Interviewer: What is the target, and where does the binder sit?

Designer: It is a KTSC domain-containing protein from Bacteroidota. The binder, a nanobody, covers one face of a helix, a neighbouring strand and nearby loops. Every structure and binding effect here is predicted, and none is measured.

Interviewer: The target sequence is: MTDYVSASGKKSGVTAYEIGKDFIKVEFNNSKIYTYRSSNNNKIMIEEMKSLALASEGLSTYIARNKLFLNFS

The starting nanobody is: QVQLQESGGGLVQPGGSLRLSCAASGFTSDDSYQYWVRQAPEKGLEWVSTIRPFDGSIYYKDSVKGRFTVSRDNAKNTLYLQMNSLKPEDAAQYYCARLDLGRGQEKYRGQGTQVTVSS

Here is the predicted structure of the unmutated complex.
Amino acid sequence: MTDYVSASGKKSGVTAYEIGKDFIKVEFNNSKIYTYRSSNNNKIMIEEMKSLALASEGLSTYIARNKLFLNFS
Amino acid sequence: QVQLQESGGGLVQPGGSLRLSCAASGFTSDDSYQYWVRQAPEKGLEWVSTIRPFDGSIYYKDSVKGRFTVSRDNAKNTLYLQMNSLKPEDAAQYYCARLDLGRGQEKYRGQGTQVTVSS
Repeated sequence: MTDYVSASGKKSGVTAYEIGKDFIKVEFNNSKIYTYRSSNNNKIMIEEMKSLALASEGLSTYIARNKLFLNFS
Repeated sequence: QVQLQESGGGLVQPGGSLRLSCAASGFTSDDSYQYWVRQAPEKGLEWVSTIRPFDGSIYYKDSVKGRFTVSRDNAKNTLYLQMNSLKPEDAAQYYCARLDLGRGQEKYRGQGTQVTVSS
């Protein structure tokens, strides 16, 4: 997995991620890893998560704001 | 040697337009996310736009939709960001970047180009 180090230097609940063709894995607090797949989510939301992970900013906030609309395993 | 070089920044009035270019060289993988991020003074990096490698779909931050357009010239190995209807809040250092999926998800970013918006 790739380390998620906020570009602003602010602490984030997200600590790492892994990007695949149709998924993103997100690690929280160096511990729990959740997989968000395009197969059971809005594809636009999954691709936005990948983009925020790539920018190393805003991913934790995005997940929190959209918690009711995101499915994971 | 892998390189990304941005160009096309400058000073523009509100409502104006700029076209940024990102010349890429040395890349060997076609499976890469290509994206634009920007950074204003005293702020973190802000995502602007991404091209998905598998189908070429393009995603934009909501605040730039309808004003910014990403395109590619494959013959020149160059990514473009057309910025129209520029606002003071768009002023930032703009970076093009890539994530190559085929070699352990390596990230690359250029040195950036400055966009200044003032009356």

Numbering runs sequentially along each chain, without an antibody scheme. Each variant is compared with the reference, the best design so far. What does the binder substitution Q105Y do?

Designer: It is expected to reduce affinity sharply. In CDR3, Q105 rests against target I19 and hydrogen-bonds to its backbone. Tyrosine may be unable to reproduce that bond, though the variant has no reliable pose to inspect.

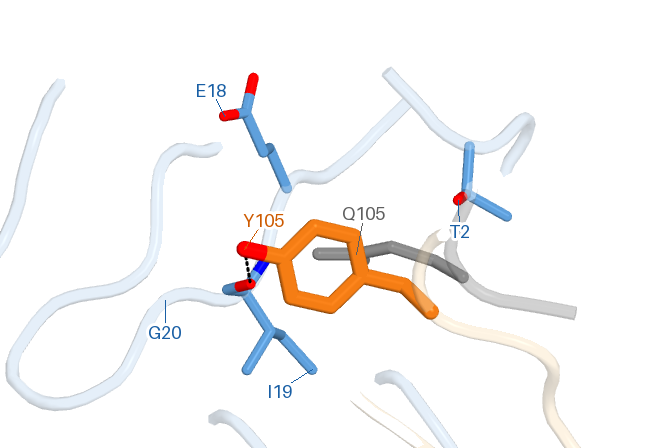
Q105Y near target T2, E18, I19 and G20, with the old side chain gray, the new one orange and target residues blue. These views use one predicted model apiece and draw its polar contacts as dashes; the discussion ignores those that don't recur across predictions.

Interviewer: And L99F, also in CDR3?

Designer: This variant is more likely to bind, by the model, and becomes the reference. Both side chains touch target I19 and L54, but the larger ring may fill that hydrophobic patch better. Binder W47 also gains contact with target L52, while binder Q105 loses its packing against I19.

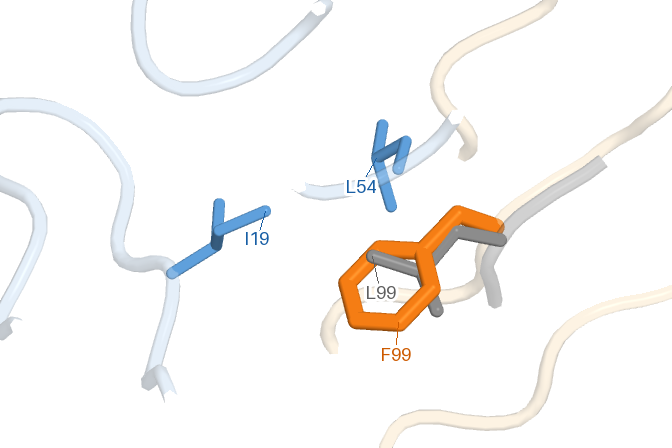
L99F beside target I19 and L54.

Interviewer: What about K107Y?

Designer: Expected affinity falls steeply. This CDR3 lysine hydrogen-bonds to target S56 and the backbone of L54. The variant cannot be placed with confidence, but a rigid ring is plausibly a poor replacement for a flexible donor at the helix end.

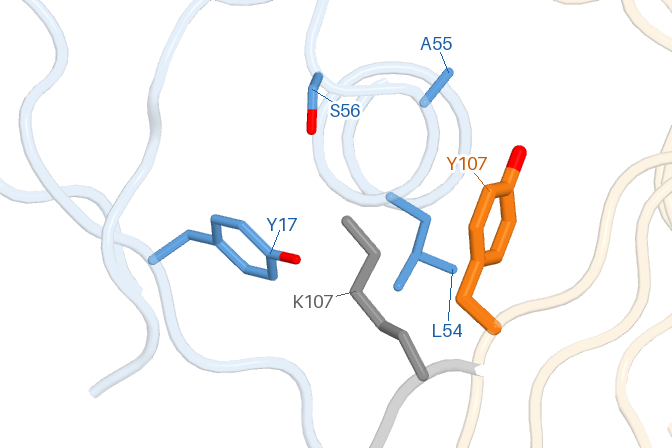
K107Y with target Y17, L54, A55 and S56.

Interviewer: How does L101F fare?

Designer: By the model, it is far less likely to bind. L101, in CDR3, lies against target I19 and G20. A ring may be too bulky so close to the strand, although no dependable pose confirms that.

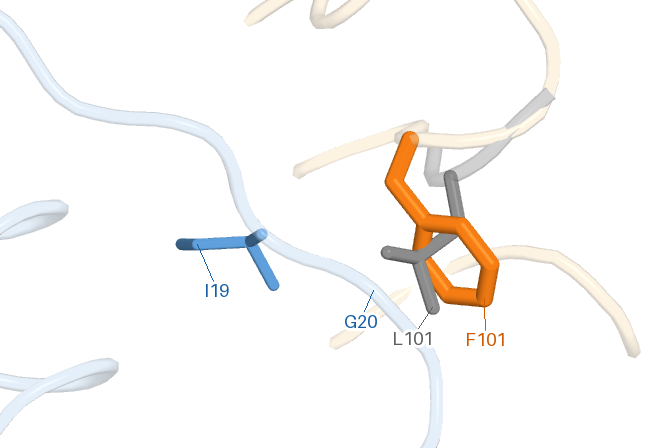
L101F beside target I19 and G20.

Interviewer: And L101I?

Designer: That substitution is expected to enhance affinity, and it joins L99F in the reference. Isoleucine touches the same target residues, I19 and G20, so the contacts don't explain the gain. Branching nearer the backbone may suit the surface.

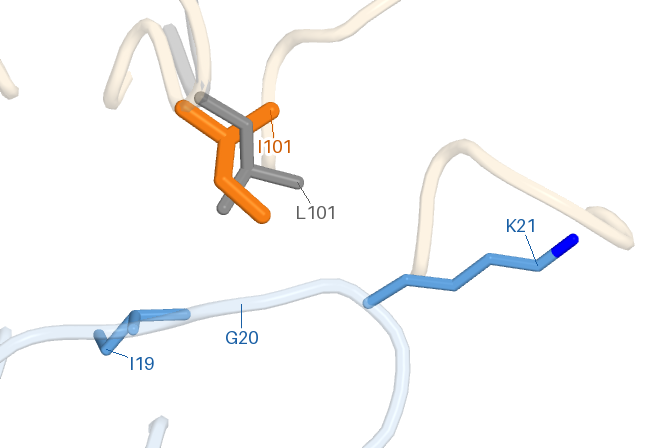
L101I with target I19, G20 and K21.

Interviewer: What happens with D55Y/I101L?

Designer: Modelled binding becomes much less likely. The pair removes the salt bridge from D55 in CDR2 to target K43 and restores the less favored leucine beside target I19 and G20. The resulting pose is uncertain, and the cost of D55Y alone is unknown.

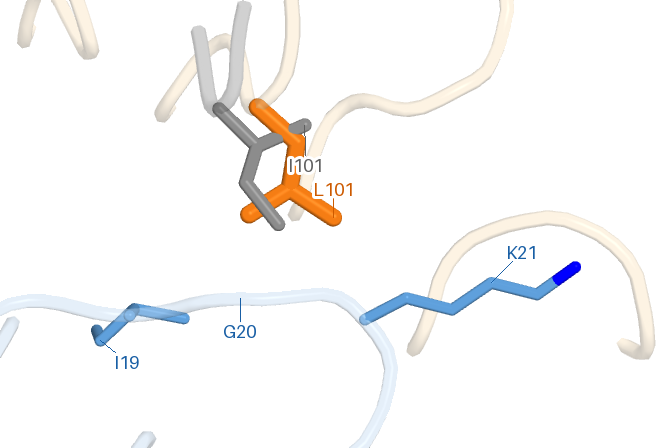
I101L near target I19, G20 and K21.

Interviewer: What does R52D do in CDR2?

Designer: A large loss of affinity is expected. Binder R52 forms salt bridges with target D22 and E47 and hydrogen-bonds to the K21 backbone, despite the positive K43 and K50 nearby. No reliable pose emerges for aspartate, which is shorter and would probably be repelled by the two acids.

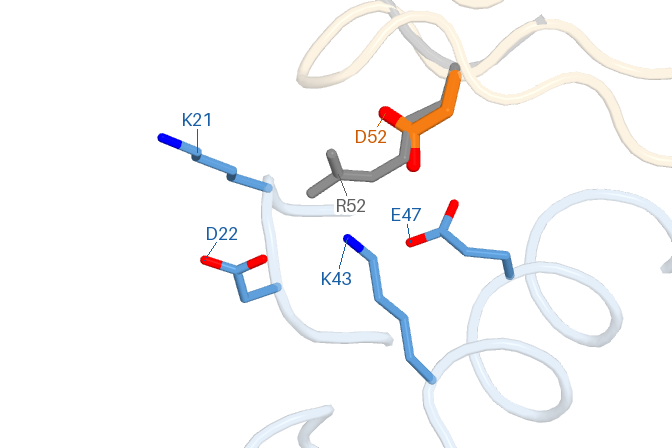
R52D laid onto the earlier design's pose, with target K21, D22, K43 and E47.

Interviewer: And Y33E in CDR1?

Designer: It is far less likely to bind, by the model. Y33 hydrogen-bonds to target E47 and K50 and leans on K50 and L54. Glutamate's placement is unresolved, but it gives up the ring and may bring a negative charge close to E47.

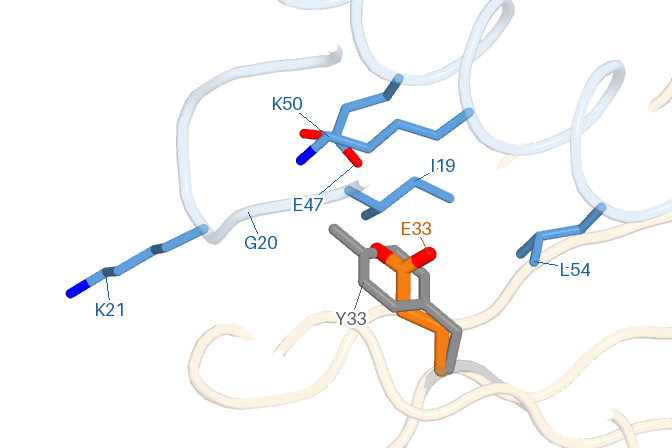
Y33E overlaid on the earlier design's pose, near target I19, E47, K50 and L54.

Interviewer: What about going back with F99L?

Designer: That is expected to reduce affinity greatly, so F99 stays. In the current reference it reaches target Y17 as well as I19 and L54, whereas leucine misses Y17. Binder I101 also loses target G20, and binder K107 loses its bond to the L54 backbone. The ring may therefore help seat the rest of CDR3.

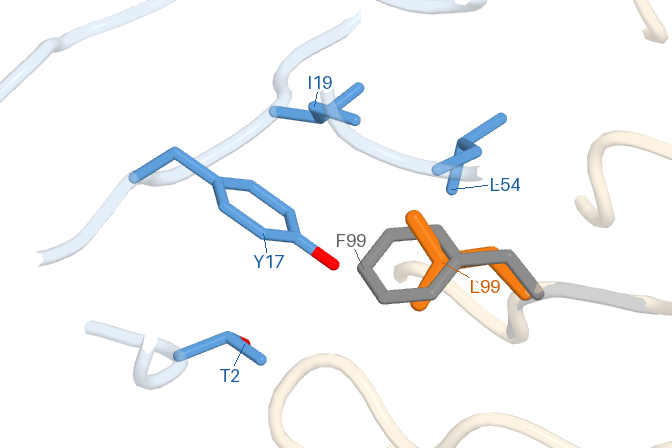
F99L among target T2, Y17, I19 and L54.

Interviewer: How does Y35L/Q105Y compare?

Designer: The model makes it less likely to bind. In CDR1, L35 keeps tyrosine's contact with target L54, but Y105 only grazes target T2 and lacks glutamine's bond to the I19 backbone. Binder V37, F99 and I101 lose contact with target A55, I19 and G20, respectively. That suggests a general loosening, which cannot be assigned to either substitution.

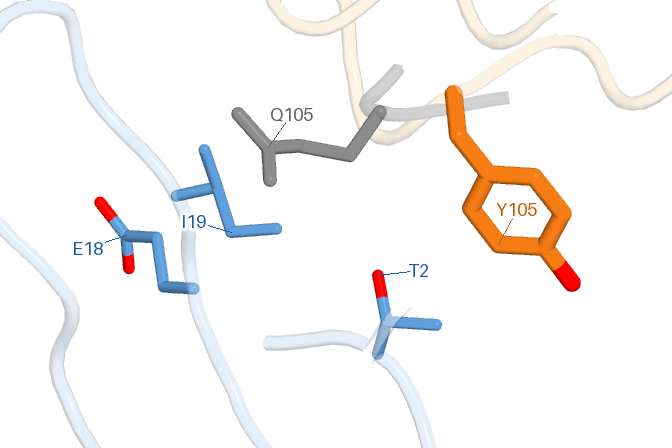
Q105Y beside target T2, E18 and I19.

Interviewer: And Y35R by itself?

Designer: Predicted affinity drops sharply. Y35 sits against target L54, and burying a charge on that nonpolar surface is probably costly. Arginine's own contacts are unknown because the pose is unreliable.

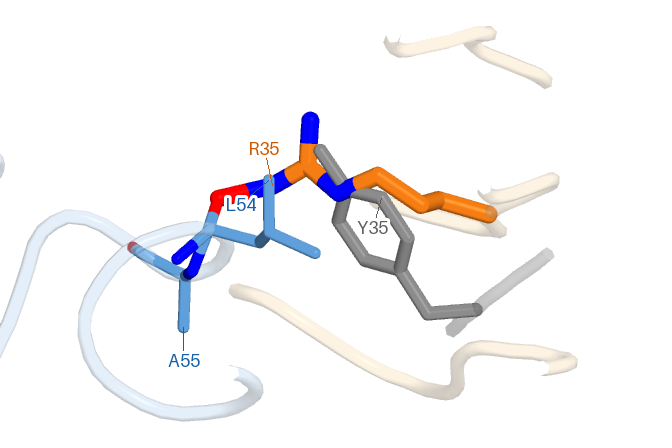
Y35R next to target L54 and A55.

Interviewer: What comes of F54Y/E106R?

Designer: Together they are expected to enhance affinity, and both enter the reference. In CDR2, Y54 lies against target K21 as phenylalanine does, while position 106 in CDR3 makes no lasting target contact with either side chain. These contacts leave the gain unexplained, and neither substitution can take the credit alone.

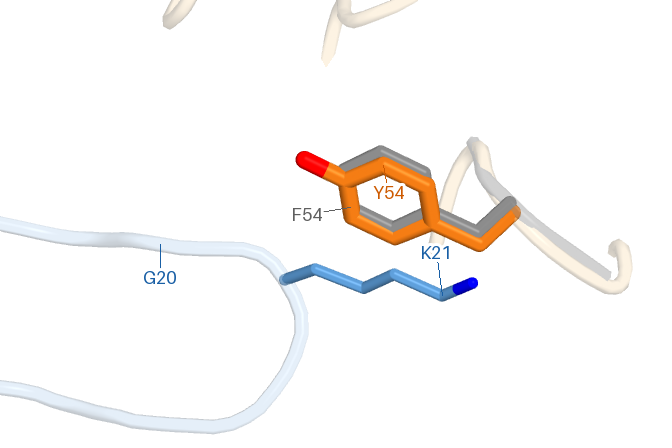
F54Y beside target G20 and K21.

Interviewer: What about Y54Q?

Designer: Binding is much less likely, by the model. Glutamine still touches target K21, but binder Q105 loses a backbone hydrogen bond to target T2. An aromatic face, whether phenylalanine or tyrosine, may cover the lysine's carbon chain better.

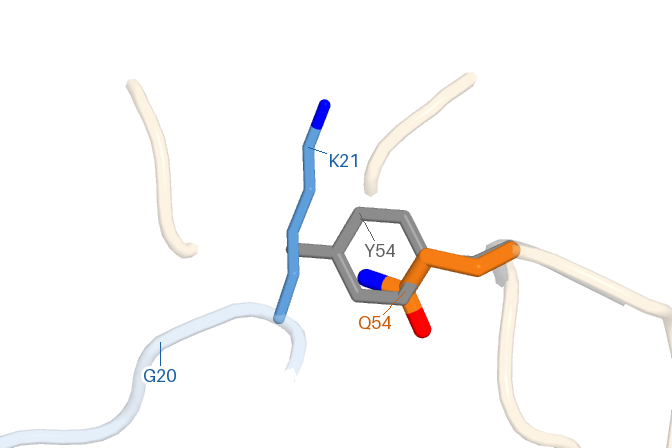
Y54Q with target G20 and K21.

Interviewer: And Q105I/K107Q?

Designer: The pair is expected to reduce affinity substantially. In the reference, Q105 hydrogen-bonds with target T2 and I19 and touches E18, while K107 bonds to target L54 and S56. Isoleucine's side chain cannot hydrogen-bond, and glutamine is shorter than lysine. Either could matter, and no trustworthy pose separates them.

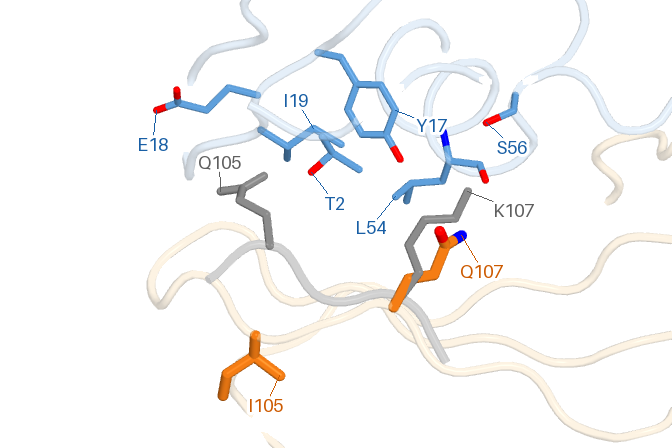
Q105I/K107Q laid onto the earlier design's pose, with target T2, E18, I19, L54 and S56.

Interviewer: How does R52K/Y59L do?

Designer: By the model, this CDR2 variant is far less likely to bind. K52 touches target E47 but lacks arginine's salt bridges and its bond to the K21 backbone. L59 keeps tyrosine's contact with E47 and loses target I44. Binder W47 also parts from target L52, and binder D55 from target K43. Positive charge alone may be insufficient at position 52, though the lysine is not tested separately.

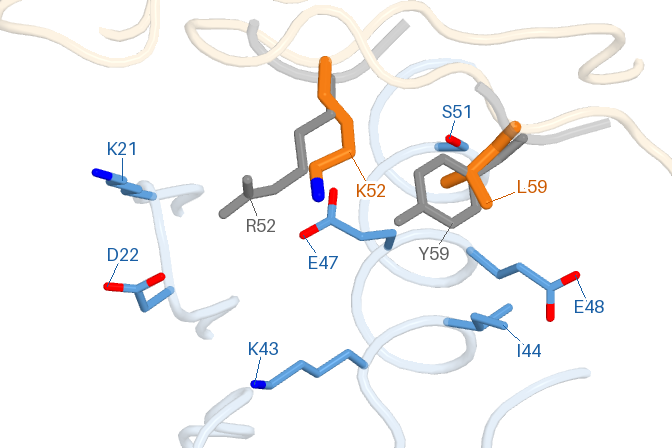
R52K/Y59L among target K21, D22, K43, I44 and E47.

Interviewer: What about Y33T/I101Q?

Designer: Expected affinity is much lower. Threonine is probably too short for tyrosine's bonds to target E47 and K50, and glutamine puts a polar group where isoleucine meets target I19 and G20. The pose is uncertain, as is each substitution's share of the loss.

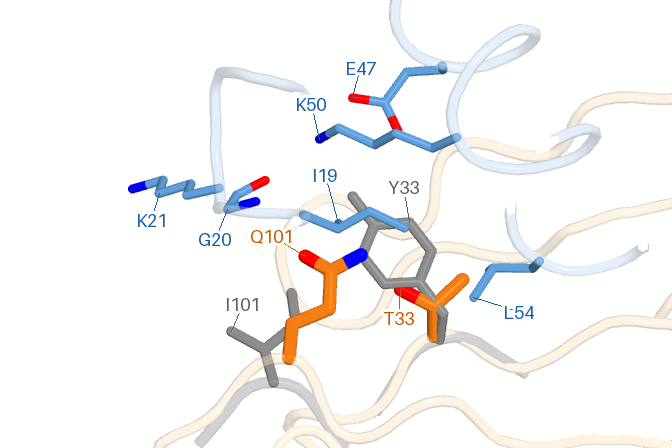
Y33T/I101Q overlaid on the earlier design's pose, with target I19, G20, E47, K50 and L54.

Interviewer: Which design ranks highest overall?

Designer: The one carrying F54Y/L99F/L101I/E106R. Its interface is confidently predicted, and by the model it is far more likely to bind than the start. Its sequence is: QVQLQESGGGLVQPGGSLRLSCAASGFTSDDSYQYWVRQAPEKGLEWVSTIRPYDGSIYYKDSVKGRFTVSRDNAKNTLYLQMNSLKPEDAAQYYCARFDIGRGQRKYRGQGTQVTVSS

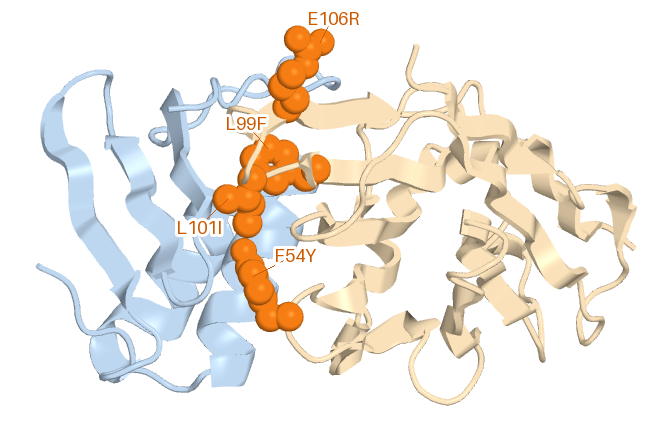
The whole final complex, with the target pale blue, the binder pale orange and side chains that differ from the start as orange spheres.

Interviewer: So what does this target want from a binder?

Designer: The predictions favor closely fitted hydrophobic cover over target Y17, I19, G20 and L54, supplied by phenylalanine at binder position 99, isoleucine at 101 and tyrosine at 35. Around that patch they favor polar groups with the reach to form specific bonds: binder Y33 to target E47 and K50, binder R52 to target D22 and E47, and binder Q105 and K107 to the target backbone.

They also favor an aromatic residue at binder position 54 against target K21, with tyrosine preferred when paired with R106. Binder D55, Y59 and the framework's W47 add contacts along the helix, though their separate contributions are untested.

The predictions argue against acids at binder positions 33 and 52, arginine at 35, glutamine at 54, leucine at 99, and aromatic rings at 101, 105 and 107.